Biochemist: The target is a LysR family transcriptional regulator from Lactobacillaceae: MNLRHLVFFKELARTQHMSQAAENLGISQPSLSYAIKKLEEELHVPLFEPDGRNIRLTNLGETYLKYVTVALNNLDAGDELLSQLVNPNTGHINLGERKISCVNA

The starting binder is a nanobody, numbered sequentially: QVQLQESGGGLVQAGGSLRLSCAGSGRTYRIKAWAWFRQAPGKEREFVSSIDKSSGSTVYRDSVKGRFTIARDNAANAVYLQMNSLKPEDTAVYYCAAKRPFSPFSYWGQGTQVTVSS

The predicted pose of the binder on its target:
């Protein structure tokens, strides 16, 4: 499971427009299309389906999106915490109501 | 909290060159990738180029491939856009942007004007 593909899936699910999602992610549209295809192959289910000239989530895609969103939010929160624990300018970190000093290398 | 400041915009004749700079400050450790976007009057903002902070891997909008080069300097928390063979169609406000690993681009600078005259 490639985490980049999950990030791409979430953004495509939000926009439901391939070109817009690719721009928002800073990737080419072929790269986005490839990533979604690989994700669907790995899961053995379609996450998107045609909607005229656009795309939309399938019912399975909507269900999967709920779990992907929680997973990516947790990873983002962890990344944010690590960034806060390393403050290059002050050497101080707030963890709730306690302050912890750290020394940057 | 990442702050981005662009510089290097200006007026240039078609066929000319400009180099844009973007200085990042704040908690730049969280940045996964840098990018340039642009917005012409009356048009939506569009992607120009991106560079992965760690790997240096780049992506370019097709209309700028071979003419524009994105580069980064991780020690300076800076990103650059070398723009060659400029065309009037490249006239826009150029924005520096940054993203965290698990999100789309969400940090933006104020923009710098690039005007290409015929």
């Amino acid at each position: 499971m490639n985490l980049r593909h999950l990030v791409f899936f979430k953004e495509l699910a939000r926009t439901q427009h391939m070109s817009q999602a690719a721009e928002n992610l800073g990737i080419s549209q072929p790269s986005l299309s490839y990533a979604i295809k690989k994700l669907e192959e790995e899961l053995h289910v379609p996450l998107f389906e045609p909607d005229g000239r656009n795309i939309r989530l399938t019912n399975l895609g909507e269900t999967y999106l709920k779990y992907v969103t929680v997973a990516l939010n947790n990873l983002d929160a962890g990344d944010e915490l690590l960034s806060q624990l390393v403050n290059p300018n002050t050497g101080h970190i707030n963890l709730g109501e306690r302050k912890i000093s750290c020394v940057n290398a | 909290q990442v702050q981005l400041q662009e510089s290097g915009g200006g007026l240039v004749q078609a066929g000319g060159s400009l180099r844009l700079s973007c200085a990042g400050s704040g908690r730049t450790y969280r940045i996964k990738a840098w990018a340039w976007f642009r917005q012409a009057p009356g048009k939506e903002r569009e992607f120009v180029s991106s560079i992965d902070k760690s790997s240096g891997s780049t992506v370019y909008r097709d209309s700028v491939k071979g003419r524009f080069t994105i580069a980064r300097d991780n020690a300076a928390n800076a990103v650059y856009l070398q723009m060659n063979s400029l065309k009037p169609e490249d006239t826009a406000v150029y924005y520096c942007a940054a993203k965290r690993p698990f999100s789309p681009f969400s940090y933006w600078g104020q923009g710098t004007q690039v005007t290409v005259s015929s």

Structural biologist: Every structure and every change in binding here comes from computation, and none from measurement.

Biochemist: The first mutant takes the binder's Ser50 to Gly, in CDR2. What does the serine touch?

Structural biologist: It rests against target Gly26 and hydrogen-bonds to its backbone. Computed binding goes down sharply, and the mutant cannot be placed reliably on the target. Glycine has no side chain to make that bond, which may leave this edge of the interface unanchored.

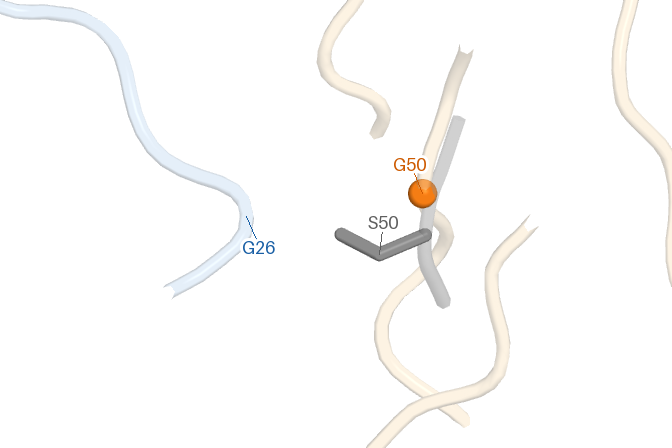
Ser50 to Gly beside target Gly26, with the old side chain in gray, the new residue in orange and the target in blue. Only one of the repeated predictions is pictured each time, with dashes for its possible hydrogen bonds; the discussion ignores those that don't recur across predictions.

Biochemist: What about Arg30 to Thr, in CDR1?

Structural biologist: The arginine forms a salt bridge with target Asp79 and leans on Ser83. The substitution is predicted to be harmful, and the binding position becomes uncertain. Threonine is short and neutral, so this sequence probably misses the charge pairing with the acidic helix.

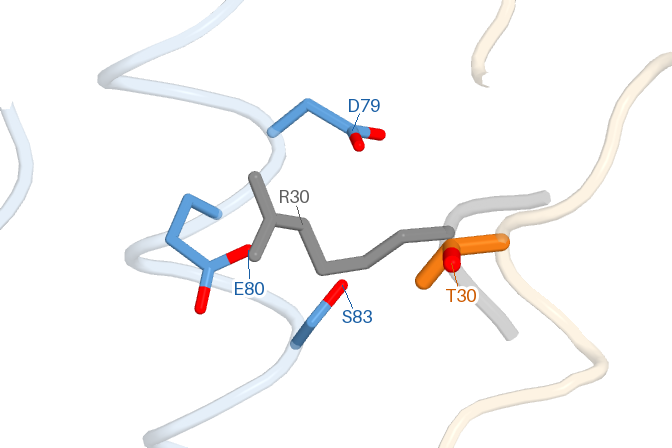
Arg30 to Thr, with target Asp79, Glu80 and Ser83.

Biochemist: Suppose CDR3 takes Arg100 to Phe, Pro101 to Trp, Pro104 to Thr and Phe105 to Leu together.

Structural biologist: On the target, Arg100 pairs with Asp76 and Glu80, Pro101 grazes Val7 and Asp79, and Pro104 sits against Glu11 and Asn24. Phe105 covers Leu25 and Gly26 and shares a backbone hydrogen bond with Asn24. Computed binding goes down steeply, with no dependable pose. Losing the charge and two loop-stiffening prolines could both matter, but their effects cannot be separated.

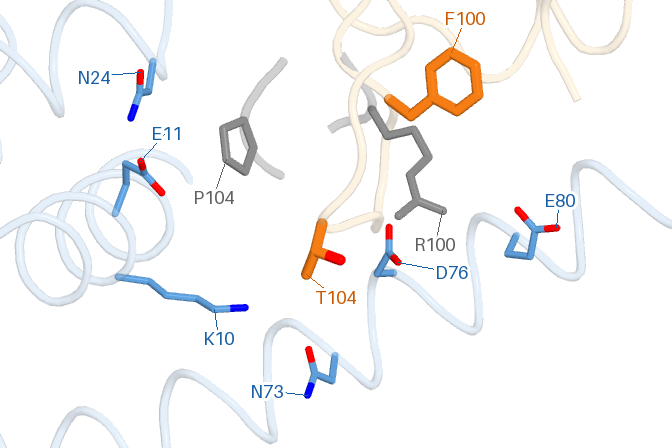
Pro104 to Thr and Arg100 to Phe, overlaid on the earlier design's pose, near target Glu11, Asn24, Asp76 and Glu80.

Biochemist: And Ala33 to Gly, Ser55 to Gly, Pro101 to Phe and Phe102 to Leu?

Structural biologist: The first two have no lasting target contact, Pro101 has only its light ones, and Phe102 lies against target Leu75 and Asp76. The set is predicted to be harmless, though no gain, so it is not kept. In a shifted pose, Phe101 meets target Leu75 and Asp79, while Leu102 reaches a hydrophobic patch of Leu3, Val7, Leu72 and Leu75. The binder's Arg30 and Lys32 gain salt bridges and Arg100 loses one, so gains and losses may cancel.

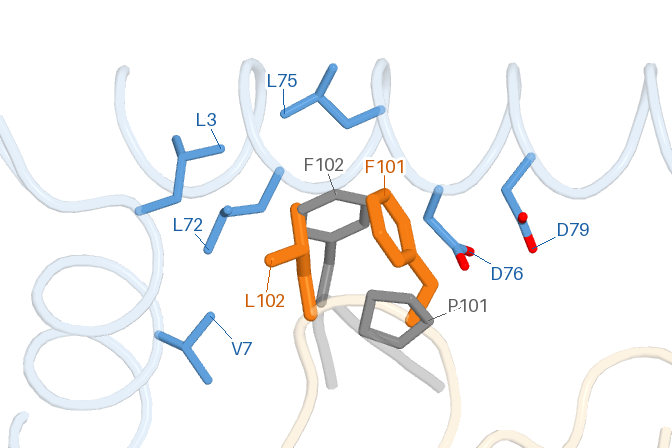
Phe102 to Leu and Pro101 to Phe, with target Leu3, Val7, Leu72, Leu75, Asp76 and Asp79.

Biochemist: How does Tyr29 to Arg fare in CDR1?

Structural biologist: The tyrosine rests on target Ser83. Computed binding stays about level, and the parent sequence stands. The arginine finds no steady partner, which suggests the tyrosine's contact is worth little.

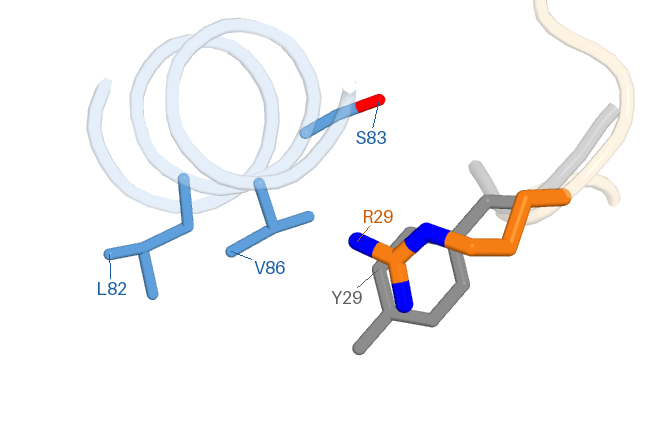
Tyr29 to Arg, with target Leu82, Ser83 and Val86.

Biochemist: Next is Ser103 to Thr, in CDR3.

Structural biologist: The serine only brushes target Val7. This substitution is predicted to be helpful, and Thr103 joins the parent sequence. The threonine settles against target Asp76. Its extra methyl group probably fills a little space, and its branching may steady the loop.

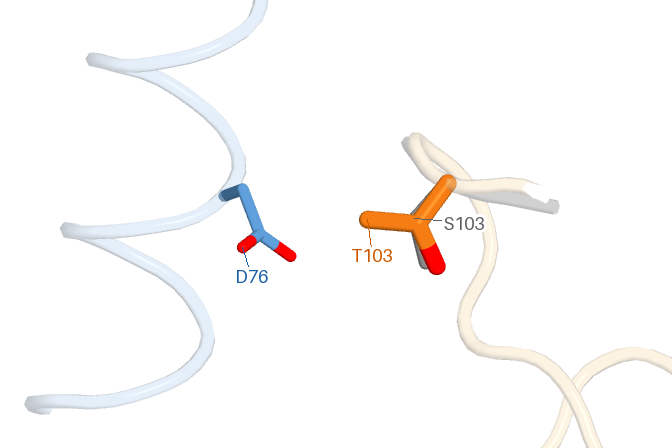
Ser103 to Thr, with target Asp76.

Biochemist: What happens with Arg27 to Tyr, in CDR1?

Structural biologist: In the current parent sequence, the arginine pairs with target Glu80 and touches Ser83 and Gln84. Computed binding goes up, so Tyr27 is carried forward. The ring lies on target Ser83 and Val86. That broad contact apparently outweighs the salt bridge, along with the packing that the binder's Tyr29 and Arg30 give up.

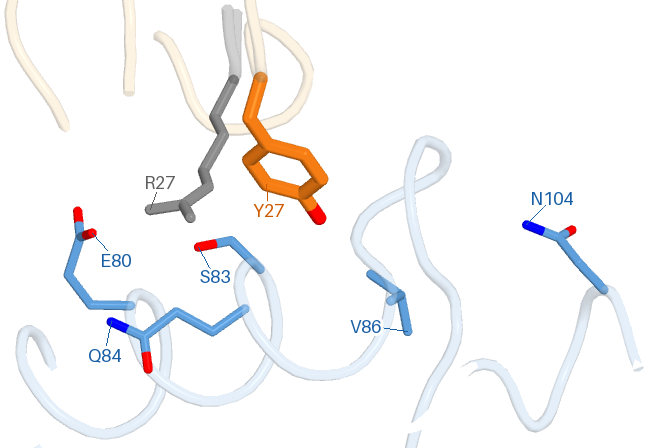
Arg27 to Tyr, with target Glu80, Ser83, Gln84 and Val86.

Biochemist: And Val59 to Phe, in CDR2?

Structural biologist: The valine nestles against target Ile27. The substitution is predicted to be very harmful. Phenylalanine touches both Ile27 and Ser28 of the target, but the binder's Ser50 no longer sits snugly on Gly26. The larger ring may prop this edge of the interface open.

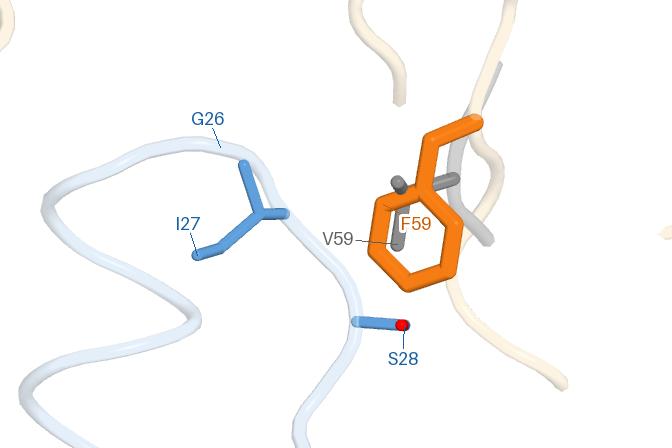
Val59 to Phe, with target Gly26, Ile27 and Ser28.

Biochemist: Take Tyr27 to Leu, Arg30 to Tyr, Thr103 to Asp and Tyr107 to Met as one mutant.

Structural biologist: On the target, Tyr27 covers Ser83 and Val86, Arg30 pairs with Asp79, Thr103 meets Asp76, and Tyr107 skims Glu80. Computed binding goes down a long way, and no trustworthy pose emerges. Removing a positive charge and adding a negative one beside an acidic helix is a plausible cause, though no single substitution can be blamed.

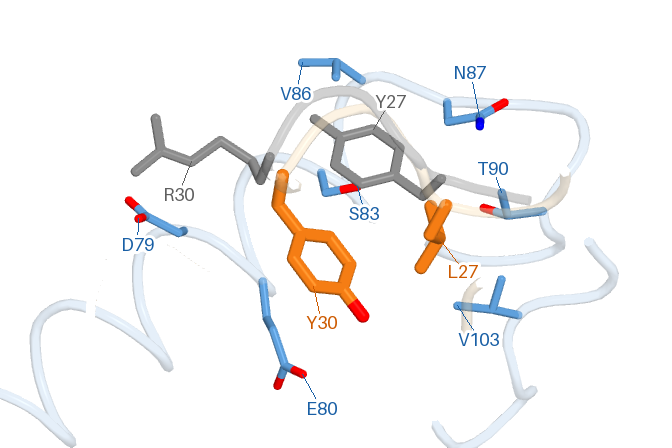
Tyr27 to Leu and Arg30 to Tyr, with target Asp79, Glu80, Ser83 and Val86.

Biochemist: What about Tyr27 to Gln alone?

Structural biologist: It replaces the ring lying on target Ser83 and Val86, and is predicted to be harmful. Glutamine just grazes target Gln84. The binder's Arg30 gains packing against Asp79, while its Phe105 loses packing against Asn24. Glutamine offers neither tyrosine's flat surface nor arginine's charge, which probably explains the drop.

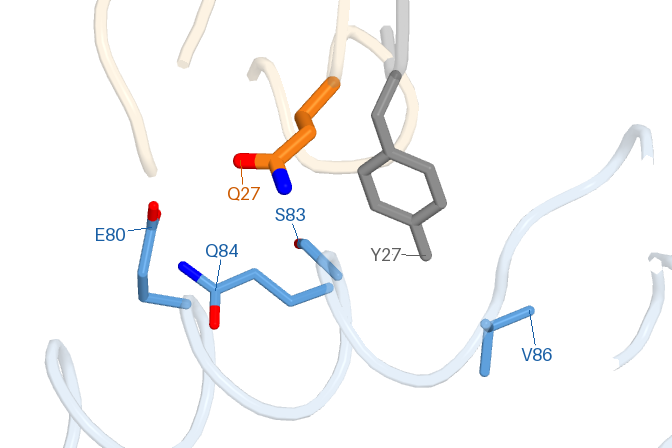
Tyr27 to Gln, with target Glu80, Ser83, Gln84 and Val86.

Biochemist: Another mutant combines Arg30 to Gly, Lys32 to Phe, Ser50 to Arg and Phe102 to Tyr.

Structural biologist: Arg30 pairs with target Asp79, and Lys32 sits near the like charge of target Arg4. Ser50 bonds to target Gly26, and Phe102 rests on Leu75 and Asp76. Together the substitutions are predicted to be strongly harmful. Arg50 keeps the backbone bond and Tyr102 reaches the target's leucine patch, but the pose moves and the salt bridge goes. The binder's Val59 and Pro104 also lose their packing, so the damage may have several sources.

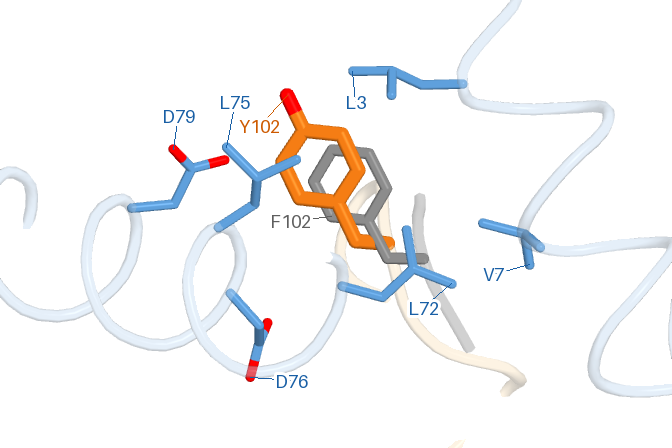
Phe102 to Tyr, with target Leu3, Leu72, Leu75, Asp76 and Asp79.

Biochemist: How about Pro104 to Tyr, in CDR3?

Structural biologist: The proline fits against target Glu11 and Asn24. Computed binding goes down heavily. Tyrosine makes only glancing contact with Asn24, and the binder's Phe105 comes away from target Leu25, although Phe102 gains Leu3. The compact, rigid proline probably both fits this spot and shapes the loop.

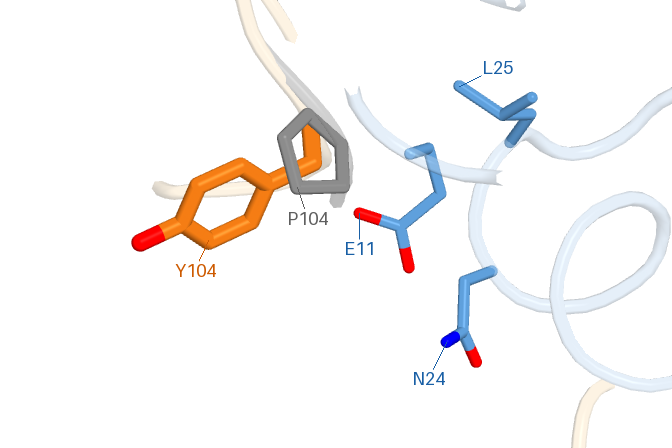
Pro104 to Tyr, with target Glu11, Asn24 and Leu25.

Biochemist: Now consider Arg30 to Lys, Val59 to Gln, Pro101 to Phe and Phe102 to Trp.

Structural biologist: On the target, Arg30 holds Asp79, Val59 meets Ile27, Pro101 brushes Val7 and Asp79, and Phe102 lies on Leu75 and Asp76. This combination is predicted to be very harmful. Lys30 pairs with target Glu80, and Trp102 spreads over the leucine patch and hydrogen-bonds to Asp79. However, Phe101 adds little, Gln59 finds no partner, and Ser50 lets go of target Gly26. Those CDR2 losses may outweigh the gains, though no substitution is isolated.

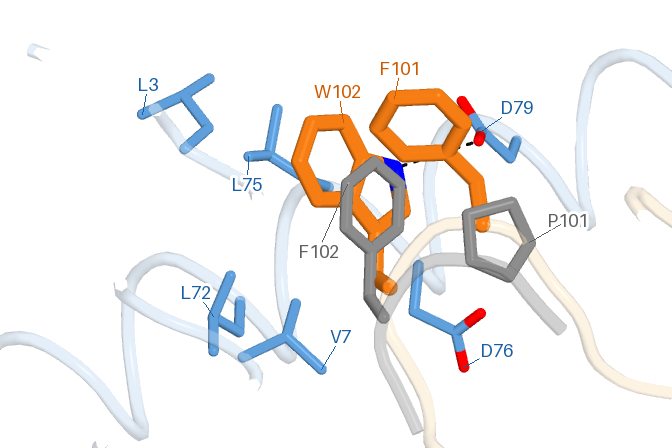
Phe102 to Trp and Pro101 to Phe, with target Leu3, Val7, Leu72, Leu75, Asp76 and Asp79.

Biochemist: What of Tyr27 to Arg, Tyr29 to Arg, Pro101 to Arg and Phe105 to Tyr?

Structural biologist: Tyr27 covers target Ser83 and Val86, Tyr29 has no steady contact by now, and Pro101 grazes Val7 and Asp79. Phe105 lies along target Asn24 to Gly26, with a backbone bond to Asn24. Computed binding goes up, and all four enter the parent sequence. The pose shifts so that Arg27 pairs with target Glu80, Arg101 with Asp79, and Arg30 with Asp76. Arg29 and Tyr105 touch only lightly, while Ser50 and Val59 leave the target's Gly26 and Ile27. Better charge matching with the acidic helix probably compensates, but the credit belongs to the set.

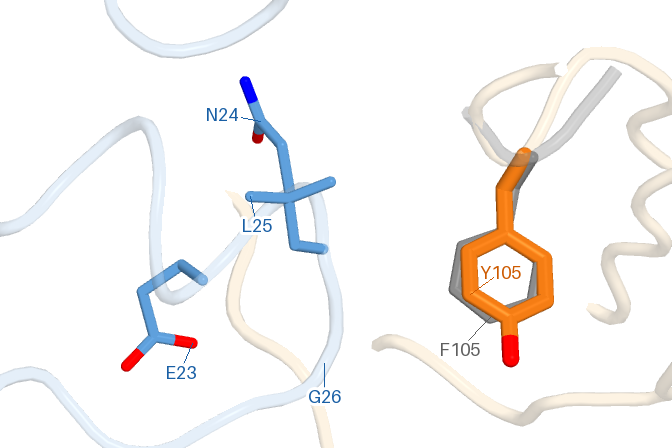
Phe105 to Tyr, with target Glu23, Asn24, Leu25 and Gly26.

Biochemist: On that parent sequence, what does Arg100 to Asn do?

Structural biologist: The arginine has a salt bridge to target Asp76, and replacing it is predicted to be harmful. Asparagine scarcely reaches the aspartate, and the binder's Arg30 slips off target Ser83. The position seems to need length and positive charge.

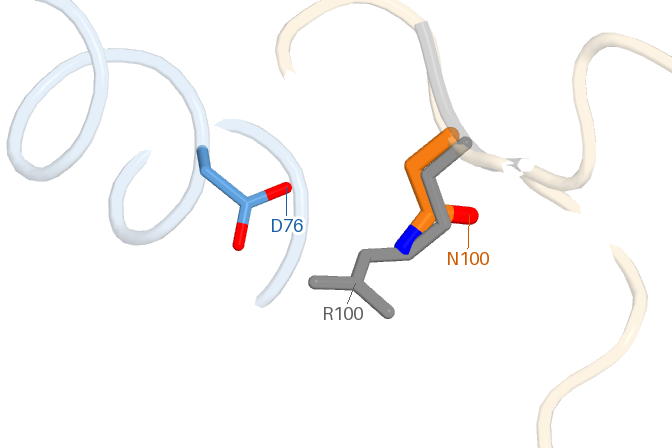
Arg100 to Asn, with target Asp76.

Biochemist: And Arg29 to Ile?

Structural biologist: Arg29 only skims target Ser83 and Val86. Computed binding goes down. Isoleucine picks up a contact with target Pro88, so the contacts do not explain the loss.

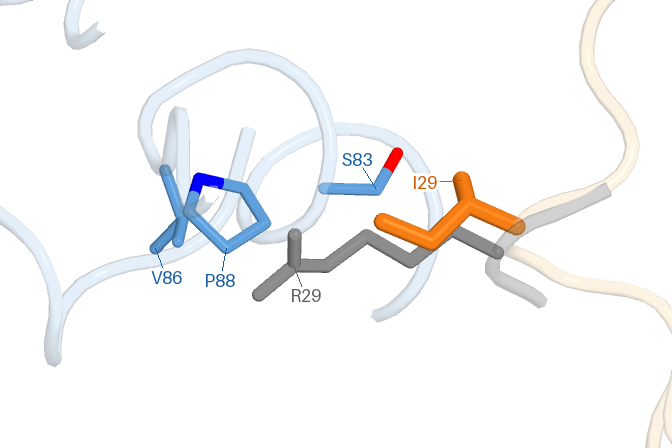
Arg29 to Ile, with target Ser83, Val86 and Pro88.

Biochemist: How does Arg30 to Thr fare in this background?

Structural biologist: Arg30 now pairs with target Asp76 and Glu80 and lies against Asp79 and Ser83. This time the substitution is predicted to be harmless, though it is not adopted. Threonine hydrogen-bonds to Glu80, while the binder's Arg29 gains contact with target Val86 and Phe102 with Asp76. With Arg101 also engaging the helix, Arg30 is probably more dispensable than in the starting design.

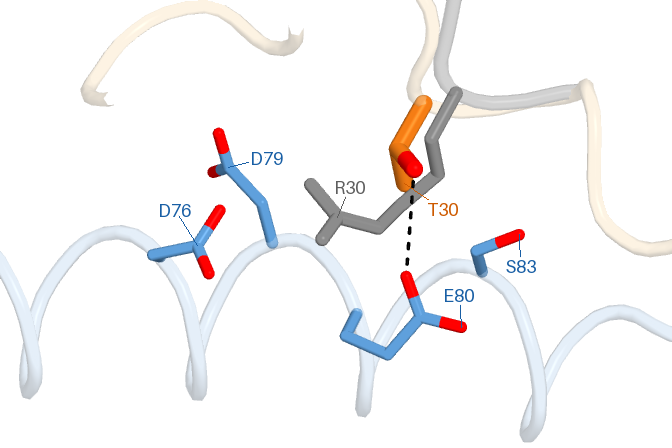
Arg30 to Thr, with target Asp76, Asp79, Glu80 and Ser83.

Biochemist: What about Tyr105 to Trp, in CDR3?

Structural biologist: The tyrosine lightly touches target Asn24 and Leu25. Computed binding goes down sharply. Tryptophan hydrogen-bonds to the Asn24 backbone, but the binder's framework Phe37 loses its contact with that residue, and its Glu46 ends up near target Glu23. The bulkier ring may displace the framework and bring like charges together.

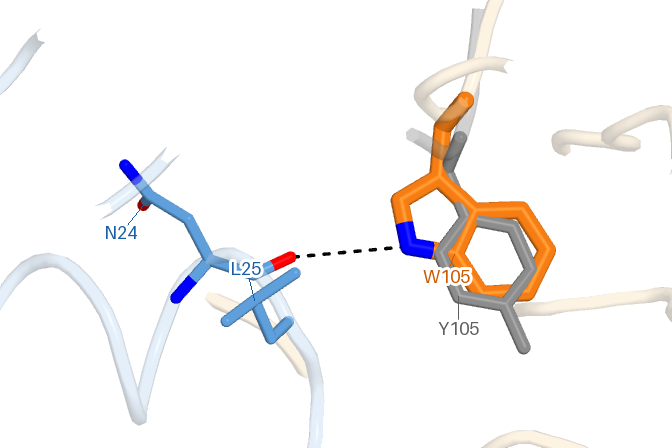
Tyr105 to Trp, with target Asn24 and Leu25.

Biochemist: And Arg29 to Tyr?

Structural biologist: Again the starting point is a faint contact with target Ser83 and Val86. The substitution is predicted to be harmless, and the parent sequence stays. Tyrosine rests on Ser83, and as before, the two residues look interchangeable here.

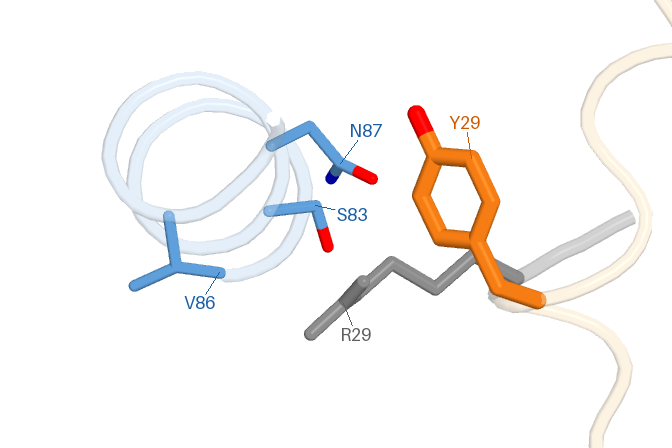
Arg29 to Tyr, with target Ser83, Val86 and Asn87.

Biochemist: Which design comes out best overall?

Structural biologist: The one that differs from the start by Tyr29 to Arg, Pro101 to Arg, Ser103 to Thr and Phe105 to Tyr, with position 27 back at arginine. Its computed binding is far above the starting design's, and its modelled interface is confident.

Its sequence is: QVQLQESGGGLVQAGGSLRLSCAGSGRTRRIKAWAWFRQAPGKEREFVSSIDKSSGSTVYRDSVKGRFTIARDNAANAVYLQMNSLKPEDTAVYYCAAKRRFTPYSYWGQGTQVTVSS

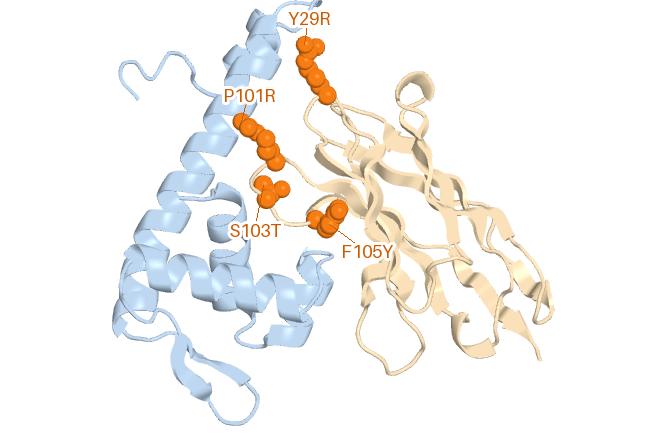
The final complex, with the target in pale blue, the binder in pale orange and side chains that differ from the start as orange spheres.

Biochemist: So what does this target want from a binder?

Structural biologist: The predictions favor long, positive side chains facing the target's acidic helix. The binder's Arg27, Arg30, Arg100 and Arg101 pair with target Asp76, Asp79 and Glu80. Arg100 matters even in this cluster, whereas Arg30 can give way to threonine once the others are present. Tyrosine also suits position 27 in the earlier pose.

They also favor a hydrophobic residue at binder position 102, where phenylalanine covers target Leu3, Leu72 and Leu75, followed by threonine at 103 and proline at 104. The framework holds the other side: Phe37 and Phe47 lie against target Glu23, Asn24 and Gly26, and Arg61 pairs with Glu23.

The substitutions to avoid, by these predictions, are glutamine at binder position 27, isoleucine at 29 and, at least in the earlier pose, glycine at 50. Above all, they argue against extra bulk near the target's Asn24 to Ile27, where Phe59, Tyr104 and Trp105 each bring a large drop in computed binding.